The target was the bacterial addiction module toxin RelE.

Target sequence: MWQIHFTKKAEKDFSKLTPEIRKRIDRAIVEKLQTAPEKYLVPLAGDLTGFYKFRVGDYRLLCAREGVQLVVTVVRVAHRREVYS

Starting minibinder sequence: DMVIIILIIGLKKMRKATKSKSIKRRLTNLIDKLTDILKRGGQGSEDELVNIIMEIINVEDDMQ

A model of the two together, with the target as the first chain:
Amino acid sequence: MWQIHFTKKAEKDFSKLTPEIRKRIDRAIVEKLQTAPEKYLVPLAGDLTGFYKFRVGDYRLLCAREGVQLVVTVVRVAHRREVYS
Amino acid sequence: DMVIIILIIGLKKMRKATKSKSIKRRLTNLIDKLTDILKRGGQGSEDELVNIIMEIINVEDDMQ
Repeated sequence: MWQIHFTKKAEKDFSKLTPEIRKRIDRAIVEKLQTAPEKYLVPLAGDLTGFYKFRVGDYRLLCAREGVQLVVTVVRVAHRREVYS
Repeated sequence: DMVIIILIIGLKKMRKATKSKSIKRRLTNLIDKLTDILKRGGQGSEDELVNIIMEIINVEDDMQ
């Protein structure tokens, strides 16, 4: 079973979501990322970057994998077309 | 610095793969921003880098 870690920024992103959206994302993490992340993580800008996206409805999780450990780090949580500054 | 270089390489591959002039322009802008971070040595740019990566997600979504 994979361990899922959130960065401080990802936790802040997550806390701004409604309880309903947080529950949907939590369920997707447990059902998909913790069991078989290789099936659901999509590499960003090629598969050598170490960055991946994970989709839950209209939301995206920016994820990172480092080394050979069974850990996925959620770096950010954002709505599909959220503009960052 | 290794991550930034790998990202630039990936974005250049994406730019070659698309026929869209607008997507090519967006990818060029992102490459330029990453190059600027690389020239500064990358220090103090963590938020800027993450924002660029989030925009890469948006560009990939628009390419599909």

The structures and binding changes described here were predicted by a computational model, not observed in experiments.

The first step was D61K, in helix 3 of the binder, where the aspartate formed salt bridges with the target's K53 and R60. The baseline, at this point the starting design, was predicted to be by far the better binder. The variant could not be placed on the target with confidence. Reversing the charge probably turned an attraction to those basic residues into repulsion, and D61 was kept.

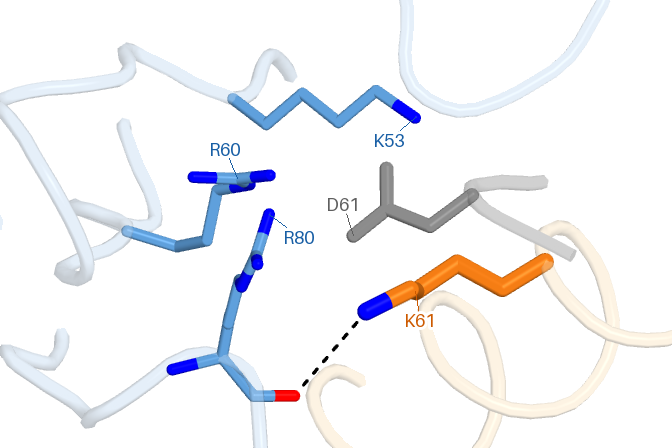
The binder's D61K is shown with the old side chain in gray, the new one in orange, and target residues K53, R60 and R80 in blue. Only one of the repeated predictions is pictured each time, with dashes for its possible hydrogen bonds; the text follows the consensus of the predictions, so the two can differ.

Next came V3M+D61V. The binder's V3, in helix 1, rested against target F51, while D61 paired with target K53 and R60. As a result of these substitutions, much of the predicted affinity was lost, and no reliable arrangement of the complex emerged. Valine cannot form salt bridges, which made position 61 the likelier cause, although the effect of V3M could not be separated. Neither was kept.

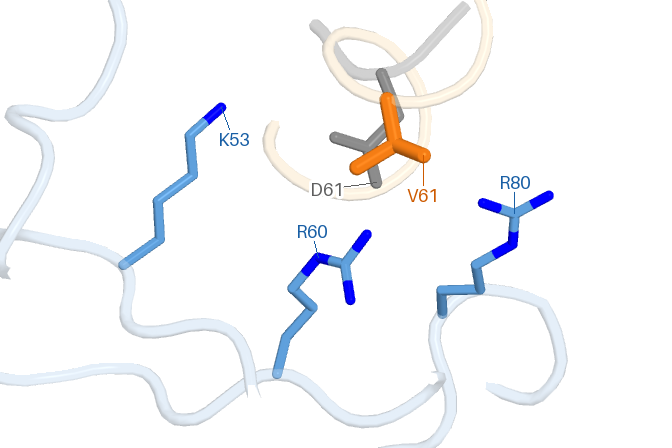
The binder's D61V is shown beside target residues K53, R60 and R80.

L7H replaced a helix 1 leucine that lay against target T49. This change decreased the binder's predicted affinity and left its position on the target uncertain. There were no new contacts to interpret, but a more polar, rigid histidine ring may have been a poor substitute for leucine's hydrocarbon surface. L7 stayed.

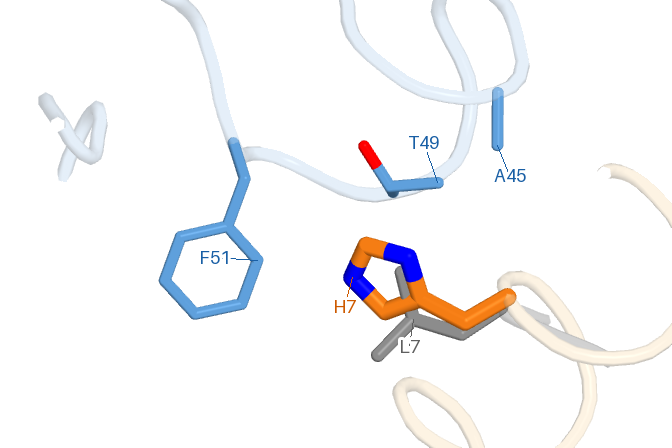
The binder's L7H is shown with target residues A45, T49 and F51.

E60Q removed the charge from a helix 3 glutamate that hydrogen-bonded to the backbone of target A45. The variant was predicted to roughly match the baseline and was not adopted. Glutamine preserved that bond, added another to the backbone of target P43 and leaned on target L44. The negative charge therefore seemed dispensable here, and extra contacts did not necessarily mean a better design.

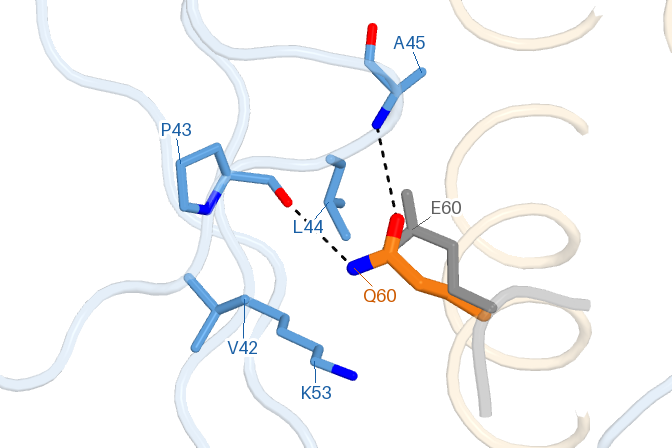
The binder's E60Q is shown among target residues V42, P43, L44, A45 and K53.

I53M altered a helix 3 isoleucine that sat against the target's F51 and L62. It brought a large gain in predicted affinity and became part of the baseline. Methionine retained those partners and also reached target L44. Elsewhere, binder I56 came into contact with target L44, and binder N51 gained a hydrogen bond to target R76. A longer, unbranched side chain probably fitted this hydrophobic patch more fully than isoleucine, whose branch near the backbone restricts its shape.

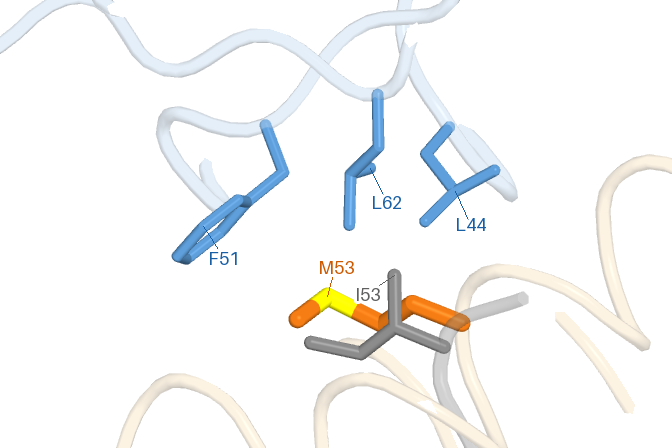
The binder's I53M is shown with target residues L44, F51 and L62.

V3L enlarged the binder valine that touched target F51. The change left predicted affinity essentially unaltered, so V3 remained. Leucine contacted target T49 as well as F51, but binder I57 lost its contact with target L44. The gain in one place may have been offset by the loss in another.

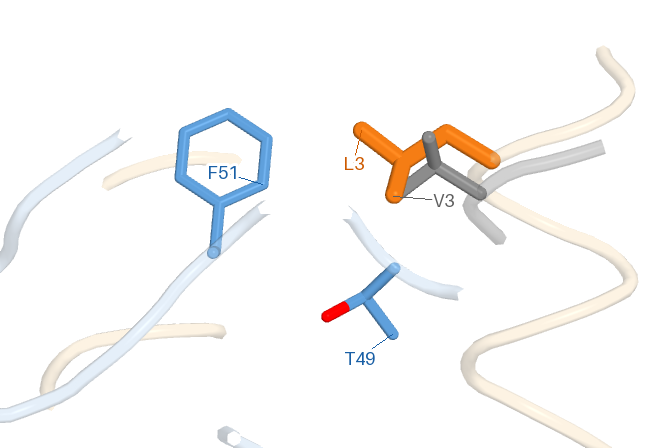
The binder's V3L is shown next to target residues T49 and F51.

N58F replaced a helix 3 asparagine that hydrogen-bonded to the backbone of target E82. The variant was expected to bind about as well as the baseline, which stayed unchanged. The phenylalanine ring lay against target H79 and R80, apparently exchanging a polar interaction for packing of similar worth.

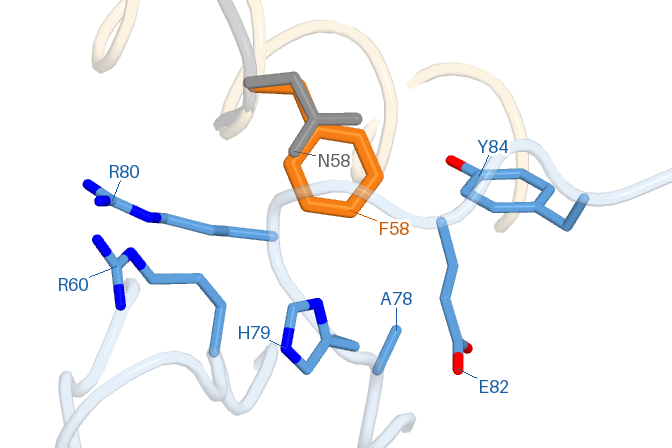
The binder's N58F is shown with nearby target residues, including H79, R80 and E82.

E60M returned to the binder glutamate, which in the current baseline both bonded to the backbone of target A45 and formed a salt bridge with target K53. Predicted affinity was gained, and M60 joined M53 in the baseline. Methionine gave up those polar interactions and settled against target L44. Glutamine had also removed the charge and touched L44 without benefit, so the nonpolar character of methionine was a plausible explanation, though that earlier comparison predated I53M.

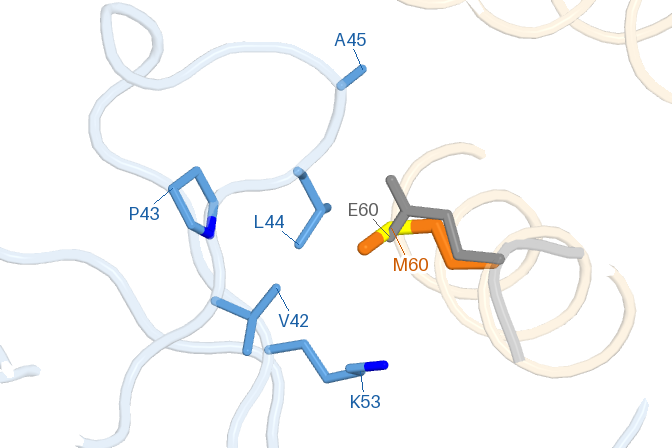
The binder's E60M is shown among target residues V42, P43, L44, A45 and K53.

V50L lengthened a helix 3 side chain that nestled against target V75 and R76. It made no appreciable difference to the binder's computed affinity and was set aside. Leucine kept those contacts and extended to target K9, suggesting that valine already covered the useful nonpolar surface.

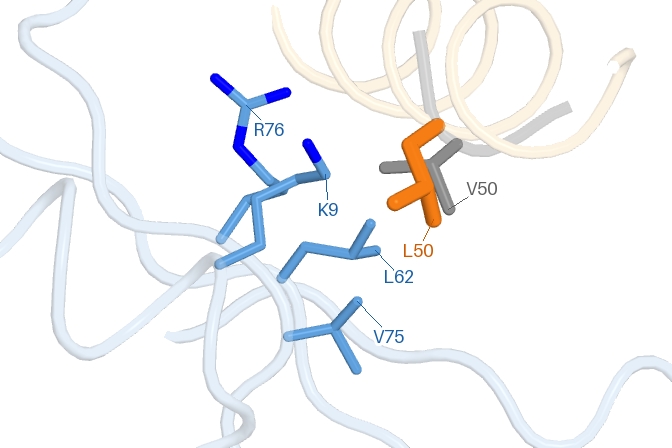
The binder's V50L is shown with target residues K9, L62, V75 and R76.

The following step was I6N+N58F. Binder I6, in helix 1, touched target L48 and T49, while binder N58 bonded to the backbone of target E82. The variant was predicted to outperform the baseline, and both substitutions were carried forward. N6 kept the isoleucine's contacts and added a hydrogen bond to the backbone of target L48, while F58 rested on target R80. Since N58F alone had been neutral, the new hydrogen bond was a plausible source of the gain. However, I6N was never tried alone and the baseline had changed in between, so a joint effect remained possible.

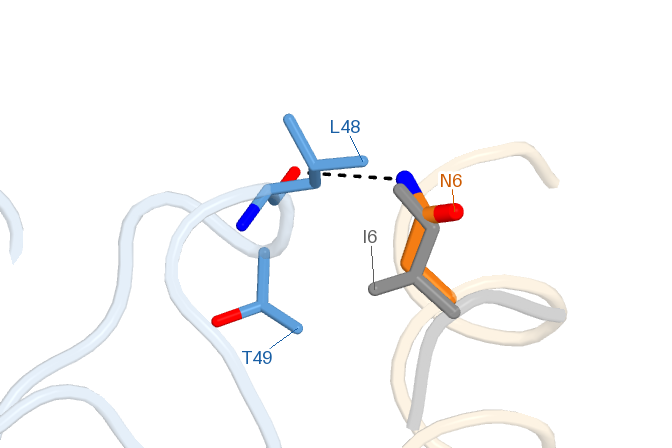
The binder's I6N is shown beside target residues L48 and T49.

D47E+I57E changed two positions in helix 3. Binder D47 formed a salt bridge with target K9, and binder I57 sat among target L44, K53, R60 and L62. The pair caused a large loss of predicted affinity and was discarded. E47 only grazed K9. E57 lost R60, kept the other partners and hydrogen-bonded to the backbone of L62, while binder M60 gained contact with target K53. Burying a charge between leucines, losing the K9 salt bridge, or both could have explained the result.

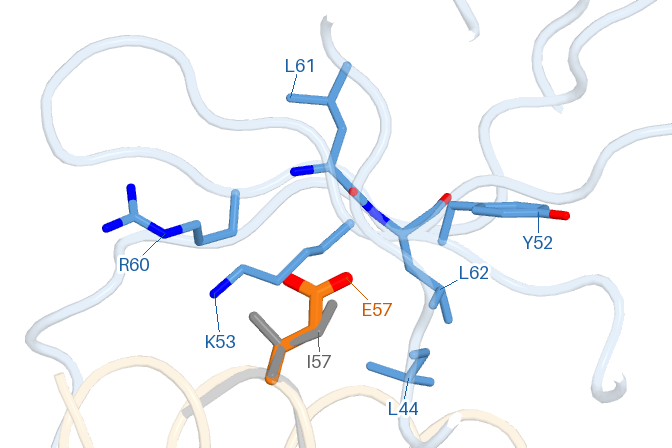
The binder's I57E is shown with surrounding target residues, including L44, K53, R60 and L62.

E55Q neutralized a helix 3 glutamate that only brushed target Y84. The binder's modelled affinity was about the same, and E55 was retained. Glutamine made the same marginal contact, so the charge at this peripheral position probably mattered little.

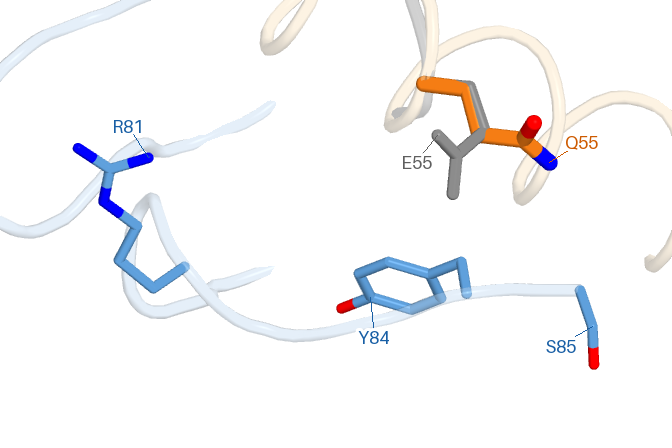
The binder's E55Q is shown near target residues R81, Y84 and S85.

D61W put a bulky aromatic residue in place of the binder aspartate that formed salt bridges with target K53 and R60 and also packed against R60. The baseline was predicted to remain much the better binder. Tryptophan contacted target D58, R60 and R80, and binder M60 picked up target K53, but the salt bridges were gone. Together with the lysine and valine variants, this suggested that position 61 needed a negative charge, which added bulk could not replace.

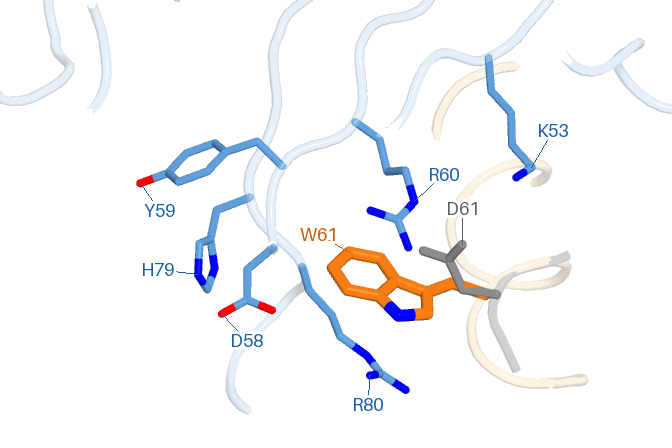
The binder's D61W is shown with nearby target residues, including K53, D58, R60 and R80.

S22N changed a serine in binder helix 2 that had no persistent contact with the target. Predicted affinity was neither gained nor lost, and the baseline stood. Asparagine likewise found no stable partner, as would be expected for a position outside the interface.

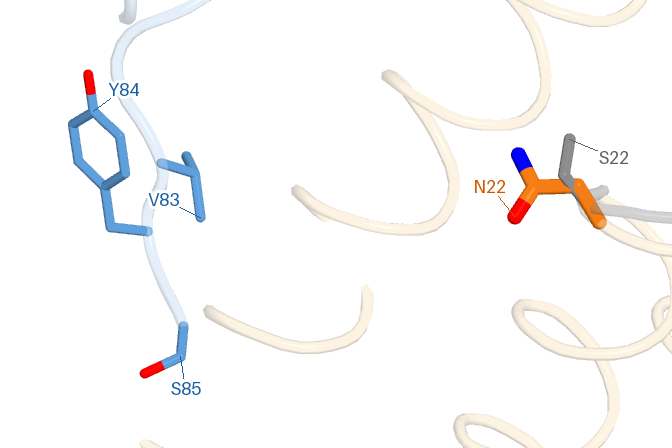
The binder's S22N is shown with target residues V83, Y84 and S85.

R26L+D62G replaced binder R26, a helix 2 residue that skimmed target Y84, and binder D62, a helix 3 residue with no lasting target contact in this baseline. Together they had little effect on computed affinity and were not kept. L26 made no consistent contact, and G62 only just reached target V83. D62 had formed a salt bridge with target R81 in the starting design, but that interaction had already lapsed, so there was probably little left to lose.

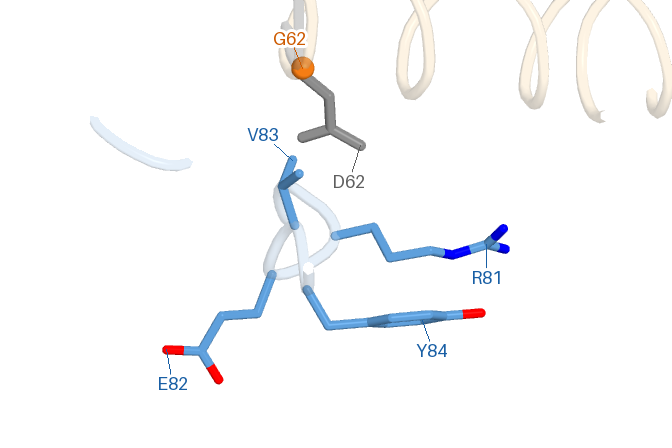
The binder's D62G is shown near target residues R81, E82, V83 and Y84.

G10L+V50E altered a helix 1 glycine in faint contact with target A45 and the helix 3 valine lying on target V75 and R76. The baseline was predicted to bind better than this variant and was retained. L10 packed against A45, while E50 formed a salt bridge with target K9 and kept V75 but lost R76.

The effects spread further. Binder V3 gained target T49, and binder M54 gained target R60 and A78. Meanwhile, binder N6 lost its hydrogen bond to target L48, and binder M14 and I56 lost target A45 and L44, respectively. Added bulk at position 10 or a charge at position 50 may have shifted the binder enough to outweigh the new contacts.

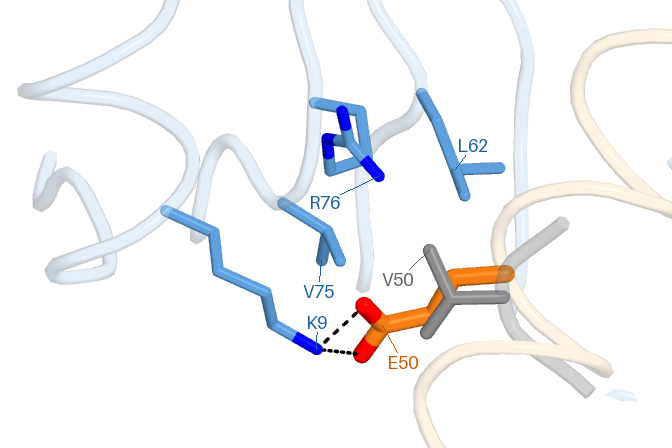
The binder's V50E is shown with target residues K9, L62, V75 and R76.

F58Y added a hydroxyl group to the binder ring that rested on target R80. The result was no real gain or loss of predicted affinity, and F58 stayed. Tyrosine lay against target R81 instead. Along with the neutral N58F step, this suggested that the site accepted several side chains without a strong preference.

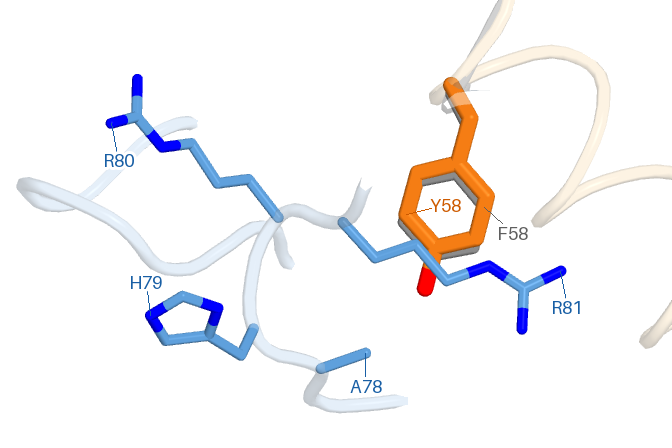
The binder's F58Y is shown beside target residues A78, H79, R80 and R81.

The best design overall carried I6N+I53M+N58F+E60M. It had a confidently modelled interface and was predicted to bind far better than the starting design.

Final sequence: DMVIINLIIGLKKMRKATKSKSIKRRLTNLIDKLTDILKRGGQGSEDELVNIMMEIIFVMDDMQ

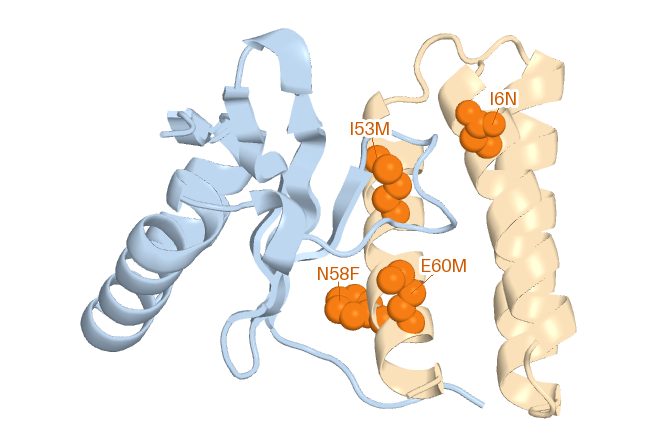
The final complex is shown with the target in pale blue, the binder in pale orange, and the side chains introduced by I6N+I53M+N58F+E60M as orange spheres.

Taken together, the predictions favored a binder whose helix 3 covered the target's L44, F51 and L62 with nonpolar side chains. Methionine at binder positions 53 and 60 had the most direct support, with V50, M54, I56 and I57 supplying the surrounding packing. Beside that patch, the target's K53 and R60 called for an acidic partner at binder position 61, while binder D47 paired with target K9. On helix 1, the favored arrangement had nonpolar V3, L7, L11 and M14 along the target's A45, T49 and F51, with binder N6 hydrogen-bonding to the backbone of target L48.

The predictions argued against replacing binder D61 with a basic or nonpolar residue and against histidine at position 7. They also cast doubt on glutamate at binder positions 47, 50 and 57 and leucine at position 10, although these were tried only in pairs. Binder positions 22, 26, 55, 58 and 62 tolerated the substitutions tried. Additional contacts alone were a poor guide: the favored designs fitted the hydrophobic patch more closely while preserving the salt bridges of binder D47 and D61.